Nanobody design against bacterial VacJ

The nanobody covered a surface of VacJ with two kinds of chemistry. One part was an acidic stretch, mostly loop, dotted with aspartates and the occasional tyrosine. The other was a short piece of helix and the loop after it, where amide side chains lay next to a tryptophan, a tyrosine and a valine. All structures and outcomes here were computed, so calling a mutant better or worse describes its predicted interface, with no experiment behind the judgment.

Target sequence: MHEFEKFGFVNRTALAIKPKKPFHDWLQSIEADDYGDYLKDSDVYLLPDYDDIKQMEAWLKKNFDLIFSEQLNQWYVDDSLWPQKRTFKMFNEWFDYWLCTMVSDTQQSQLSK

Starting nanobody (VHH): QVQLVESGGGLVQAEGSLRLSCLVSGDVPDLNIVGWYRQAPGKQREFVARINARGRLIYADSVRGRFTISKDNSKKTLYLQMGSLQPEDTAVYYCRLNDSEIYWGQGTQVTVSS

Residues are numbered sequentially along each chain, without an antibody numbering scheme. At the start, binder R50 and R96 formed salt bridges with target E31, binder R56 with target D41 and D43, and binder R54 with target D43 and E70. Binder I33, N52, A53, I58 and N98 gathered around target Q74, W75 and Y76, while several framework residues met the loop from target D33 to D37. Each mutant carried one swap in the binder and was compared with the working design, meaning the best one up to that point.

Mutant 1. Y59R, in CDR2, was predicted to be neutral. The tyrosine had only grazed target G36, and the arginine brushed target Y35 and G36 just as lightly. Elsewhere, binder F47 lost its contact with target D34. A positive charge might seem a natural match for this acidic loop, but the arginine formed no salt bridge, probably because the position lay at the fringe of the interface. The starting sequence remained the working design.

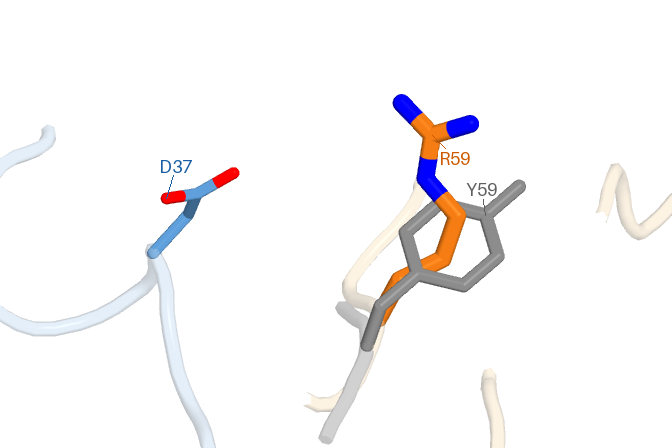
Y59R beside target D37, with the old side chain in gray, the new one in orange and the target in blue. The close-ups each come from a single predicted structure, whose polar contacts are dashed; a bond that most other predictions lack is treated as absent in the text.

Mutant 2. N98Q, in CDR3, increased predicted affinity. The asparagine had hydrogen-bonded to the backbone of target W75 and rested against target Y76. Glutamine preserved both interactions and also bonded to the backbone of target V77. It carries the same amide on a side chain one methylene longer, and that reach probably let it satisfy more of the backbone where the helix gives way to a loop. N98Q was carried forward.

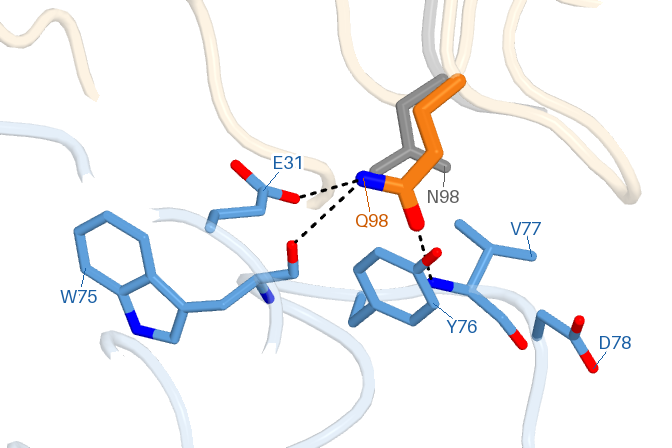
N98Q shown with target E31, W75, Y76, V77 and D78.

Mutant 3. N52K, in CDR2, was predicted to be strongly deleterious. In the working design the asparagine lay against target Q74. With lysine, the complex could not be modelled with confidence, so there were no reliable new contacts to compare. A long, charged side chain may have been hard to accommodate beside the uncharged Q74 and W75 of the target, although that is only an inference. The swap was dropped.

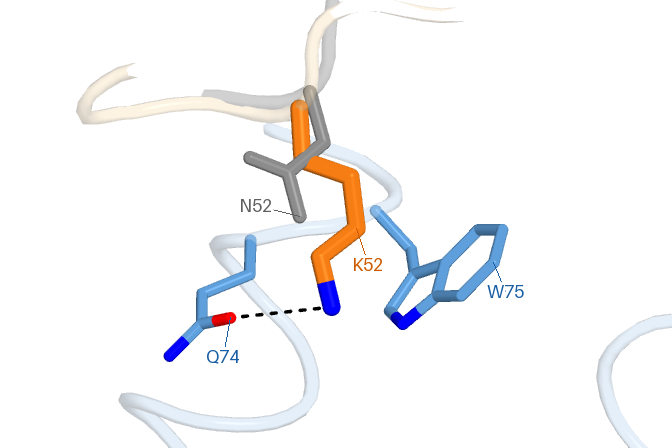
N52K shown with target Q74 and W75.

Mutant 4. With N52L at the same position, predicted affinity increased. Leucine kept the contact with target Q74 and extended it to target W75. It is close to asparagine in size and branching, but its nonpolar tip is a better partner for an indole ring, which plausibly accounted for the gain. The improvement came even though framework residue Y37 of the binder lost its hydrogen bond and packing with target D33. N52L joined N98Q in the working design.

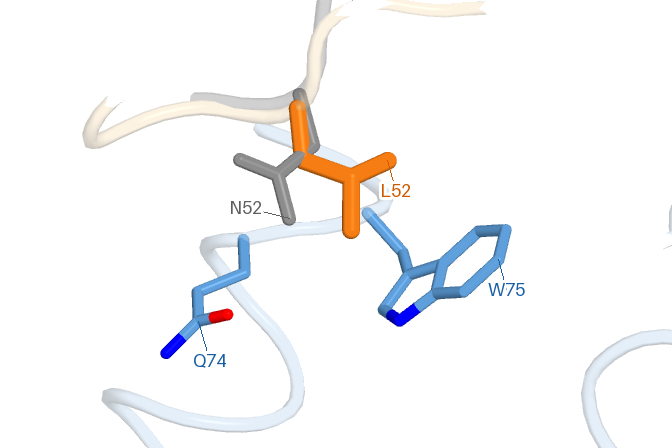
N52L shown with target Q74 and W75.

Mutant 5. L52A caused a large decrease in predicted affinity. Where leucine had touched both target Q74 and W75, alanine reached only Q74. Binder Y37 regained its hydrogen bond to target D33, and binder R56 formed one to target Q74, but these did not make up the difference. Being nonpolar was apparently insufficient at this position, and the side chain also needed enough volume to fill the space beside the tryptophan. L52 stayed.

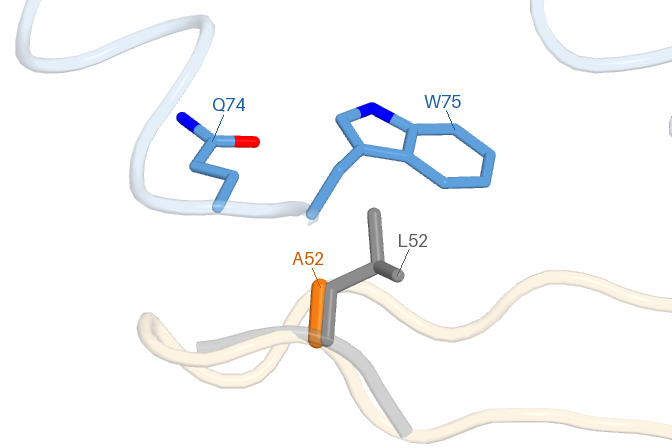
L52A shown with target Q74 and W75.

Mutant 6. R96V, in CDR3, was predicted to be deleterious. The arginine had formed a salt bridge with target E31, whereas valine made no lasting contact with the target. Binder Y37 picked up a hydrogen bond to E31, yet this neutral partner did not appear to replace the charge pair. Valine has neither the length nor the positive charge to engage that carboxylate, and the working design kept R96.

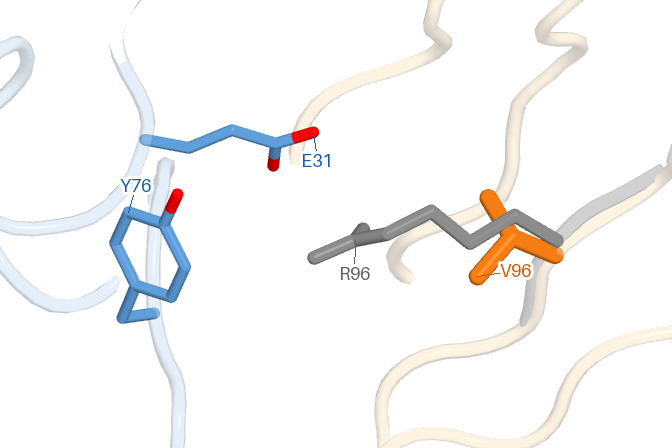
R96V shown with target E31 and Y76.

Mutant 7. Predicted affinity decreased with Q98N, which restored the original CDR3 residue. The asparagine held on to the backbone of target W75 but gave up glutamine's hydrogen bond to the backbone of target V77, along with the packing against target Y76. The preference for the longer amide therefore held with L52 in place as well, supporting the idea that reach mattered here. Q98 was retained.

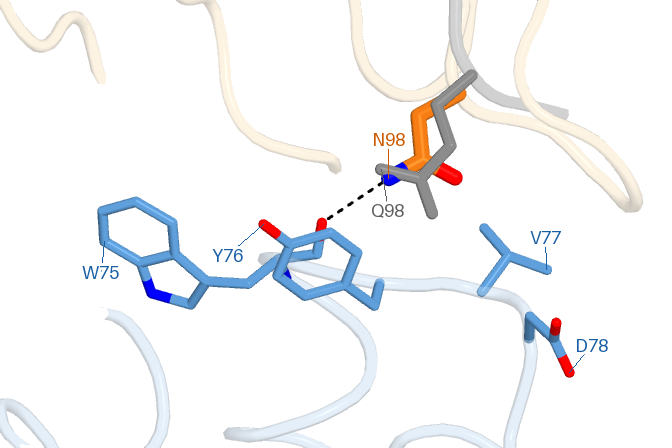
Q98N shown with target W75, Y76, V77 and D78.

Mutant 8. For I58P, in CDR2, the predicted effect was strongly deleterious. Isoleucine had nestled against target Y35 and W75, linking an aromatic residue of the acidic loop to one of the helix. Proline touched only W75. The lost nonpolar contact probably contributed, and proline may also have strained the binder locally, since it restricts the backbone and has no amide hydrogen to donate. The working design was unchanged.

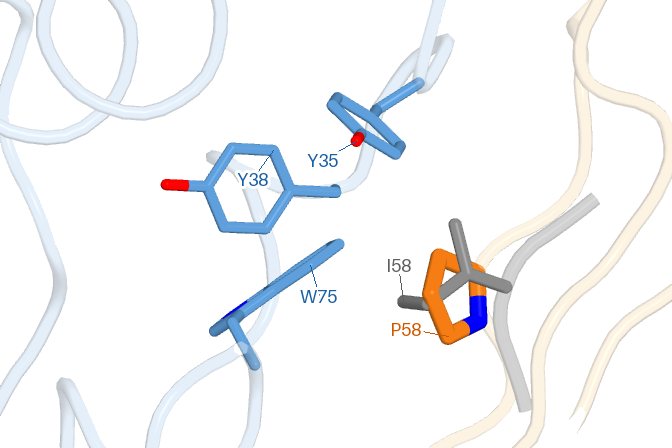
I58P shown with target Y35, Y38 and W75.

Mutant 9. R96G decreased predicted affinity. Removing the side chain abolished the salt bridge with target E31 and left the position without a stable contact. Elsewhere, binder R50 gained a hydrogen bond to the backbone of target W75, and binder R64 formed a salt bridge with target D37, but the mutant still fell short. Glycine and valine differ greatly in shape and flexibility, so their similar outcomes pointed to the missing arginine as the common cause. The swap was set aside.

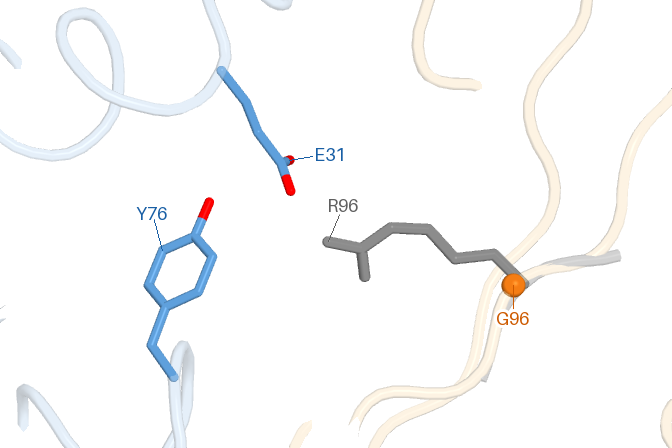
R96G shown with target E31 and Y76.

Mutant 10. I33F, in CDR1, brought a steep decrease in predicted affinity. Isoleucine had sat against target W75, Y76 and V77. Phenylalanine still met W75 and V77 but traded Y76 for Q74, and binder R50 gained a hydrogen bond to the backbone of W75. That modest exchange did not by itself explain so large a change. The broad, rigid ring may have fitted poorly in a space that suited a compact aliphatic side chain. I33 was kept.

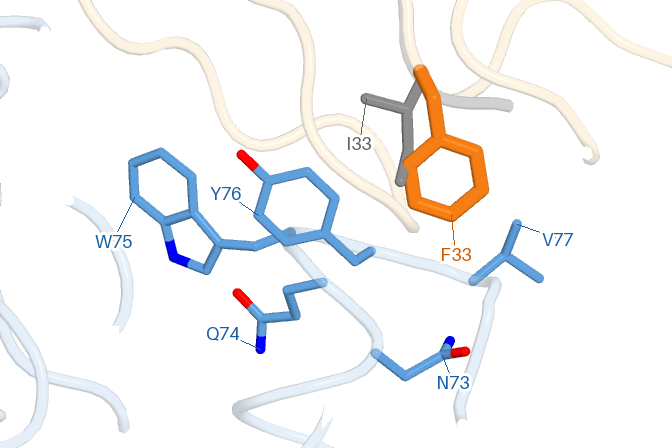
I33F shown with target N73, Q74, W75, Y76 and V77.

Mutant 11. L52P was predicted to be highly deleterious. Leucine's packing against target Q74 and W75 gave way to a complex with no dependable modelled arrangement. Proline could have both removed that packing and distorted CDR2, whose next residue, A53, bonded to the target through its backbone. The uncertain structure could not separate these possibilities. Leucine remained in the working design.

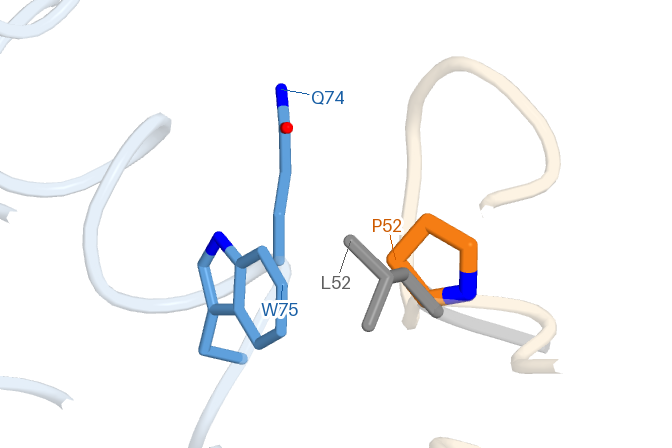
L52P shown with target Q74 and W75.

Mutant 12. Predicted affinity decreased with I58L. Leucine maintained the contact with target W75 but touched target Y38 in place of Y35. The two side chains are isomers, so the difference probably came from shape, with isoleucine branching closer to the backbone. Both leucine and proline had lost the contact with Y35, which suggested that spanning Y35 and W75 was what made isoleucine useful. I58 stayed in place.

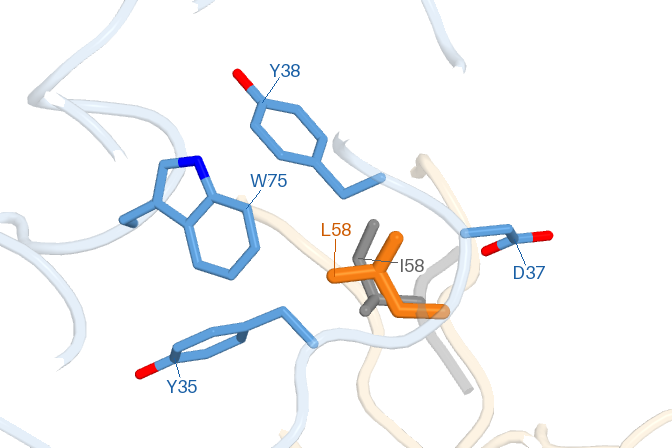
I58L shown with target Y35, D37, Y38 and W75.

Mutant 13. A53L, in CDR2, was predicted to be beneficial. Alanine had touched target Q74 and shared a backbone-to-backbone hydrogen bond with it. Leucine preserved this arrangement and also lay against target N73. Nearby, binder R54 gained a backbone hydrogen bond with Q74, and binder R56 bonded to the backbone of target S42. The larger side chain seemed to cover unused surface on the helix and may have helped seat the rest of the loop. A53L was added to the working design, alongside N52L and N98Q.

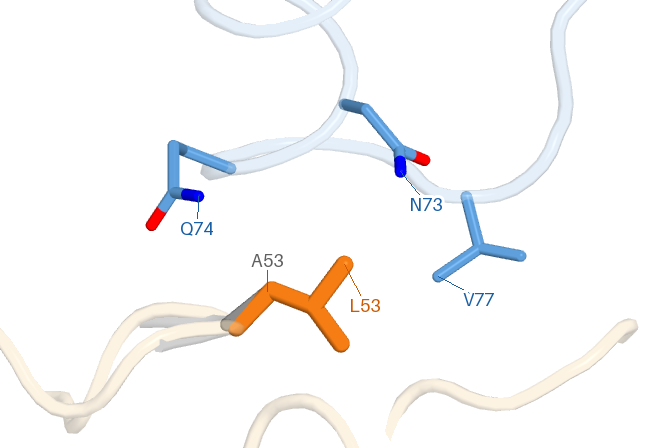
A53L shown with target N73, Q74 and V77.

Mutant 14. R96I sharply decreased predicted affinity. Like valine and glycine, isoleucine lost the salt bridge with target E31 and found no persistent contact of its own. Binder R56 gained packing against target Y38 but lost its bond to the backbone of target S42, and binder D61 came close to the like-charged target D37. Those shifts may have added to the penalty. However, the working design had changed since the earlier swaps here, so the larger drop could not be assigned to isoleucine alone. R96 was again retained.

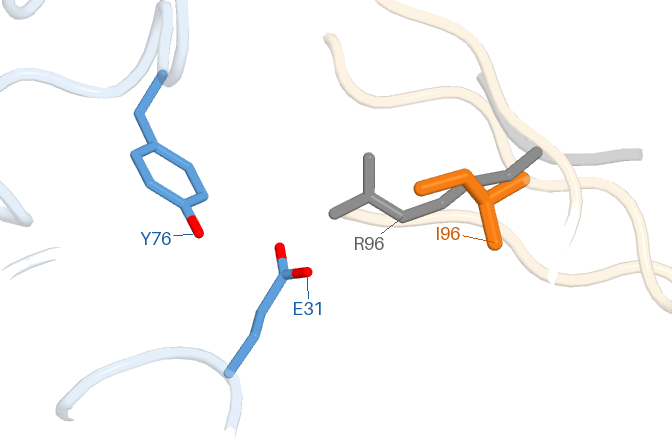
R96I shown with target E31 and Y76.

Mutant 15. A large decrease in predicted affinity followed R56N, in CDR2. The arginine had formed salt bridges with target D41 and D43 and a hydrogen bond to the backbone of target S42. Asparagine, shorter and uncharged, made only glancing contact with D43. New packing of binder R50 against target W75 and binder I58 against target Y38 did not compensate, and binder D61 again approached target D37. This acidic patch appeared to call for a long, positively charged partner, and the swap was not kept.

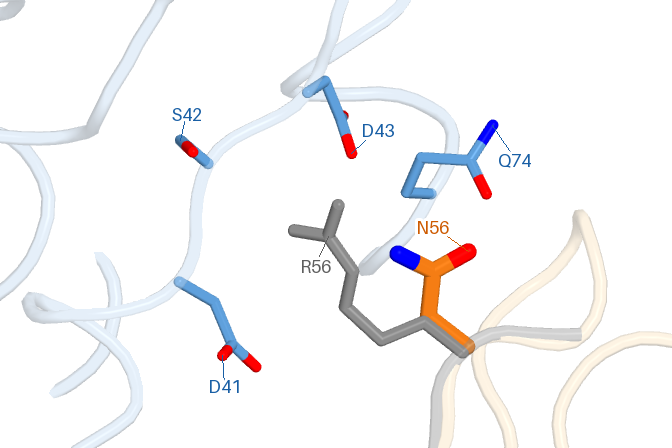
R56N shown with target D41, S42, D43 and Q74.

Mutant 16. R56H was predicted to be deleterious. Histidine formed a hydrogen bond with target D43 but reproduced neither arginine's salt bridges nor its bond to target S42. Binder R50 again gained contact with target W75. The hydrogen bond to D43 may explain why the loss was smaller than with asparagine. Still, histidine is mostly uncharged at neutral pH and lacks arginine's span across D41 and D43. The working design kept R56.

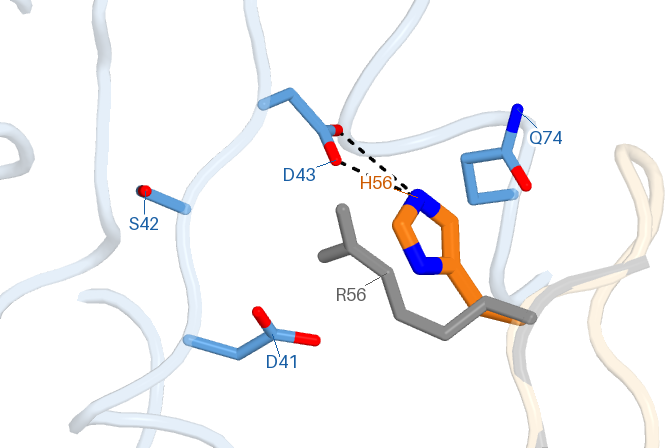
R56H shown with target D41, S42, D43 and Q74.

Mutant 17. I33F, now made with L53 present, was predicted to be strongly deleterious. This time isoleucine and phenylalanine touched the same target residues, W75 and V77, and the differences lay elsewhere. Binder R54 lost its backbone hydrogen bond and packing with target Q74, and binder R56 lost its bond to target S42. Binder R50 gained contacts with W75, as did binder R64 with target D37. Taken together, the two I33F mutants suggested that the bulky ring disturbed the surrounding fit even while it touched the target. Isoleucine stayed.

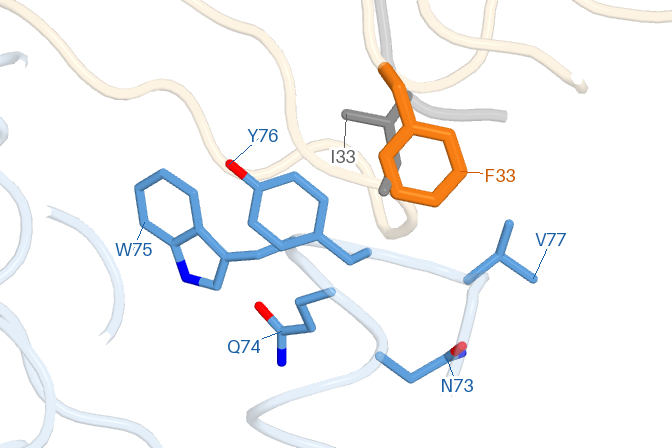
I33F in the L53 background, shown with target N73, Q74, W75, Y76 and V77.

Mutant 18. R54N, in CDR2, increased predicted affinity. The arginine had formed salt bridges with target D43 and E70 and packed against E70 and Q74. Asparagine gave up the D43 and E70 contacts, kept the packing and backbone hydrogen bond with Q74, and added side-chain hydrogen bonding to Q74. Binder L53 also reached target V77, although binder D61 moved near target D37. A short amide may have let CDR2 settle more closely on the helix, while the lost charge pairs may have been worth little with binder R56 already serving D43. R54N was carried forward.

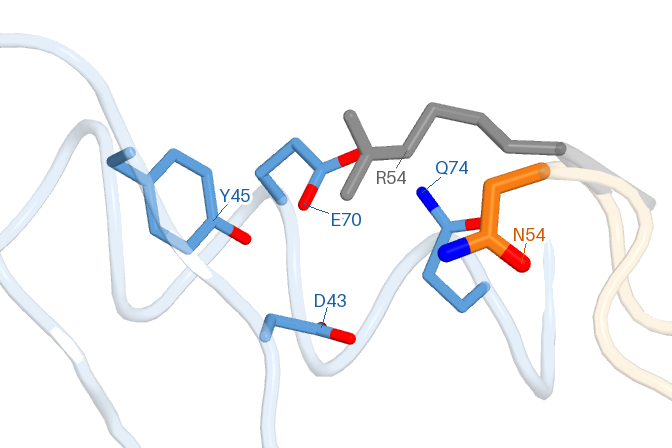
R54N shown with target D43, Y45, E70 and Q74.

The best design overall was N52L+A53L+R54N+N98Q. Its predicted affinity was far higher than that of the starting nanobody, and its interface was modelled with confidence.

Final sequence: QVQLVESGGGLVQAEGSLRLSCLVSGDVPDLNIVGWYRQAPGKQREFVARILLNGRLIYADSVRGRFTISKDNSKKTLYLQMGSLQPEDTAVYYCRLQDSEIYWGQGTQVTVSS

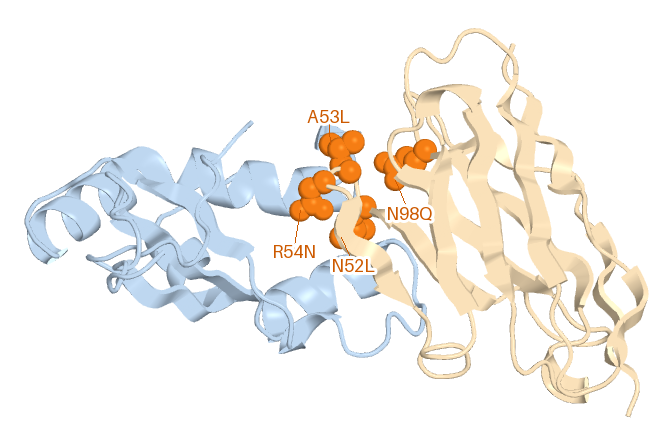
The whole final complex, with VacJ in pale blue, the nanobody in pale orange and the side chains that differ from the start as orange spheres.

The predictions favored a binder that fitted closely around target N73 to V77, with Q74 and W75 at the center. On the binder, that meant medium-sized aliphatic side chains: leucine at 52 against Q74 and W75, leucine at 53 along N73, Q74 and V77, isoleucine at 33 against W75 to V77, and isoleucine at 58 between Y35 and W75. Amides of suitable length completed the fit, with asparagine at 54 bonding to Q74 and glutamine at 98 reaching the backbone of W75 and V77.

Positive charge was favored at particular sites, namely binder R96 facing target E31 and binder R56 facing target D41 and D43. Binder R50 also paired with E31, but it was never varied. The acidic surface did not reward arginine everywhere, since adding one at 59 was predicted to be neutral and replacing the one at 54 was predicted to be beneficial. The swaps that the predictions disfavored were uncharged replacements at 56 or 96, phenylalanine at 33, lysine, alanine or proline at 52, proline or even leucine at 58, and the shorter amide at 98.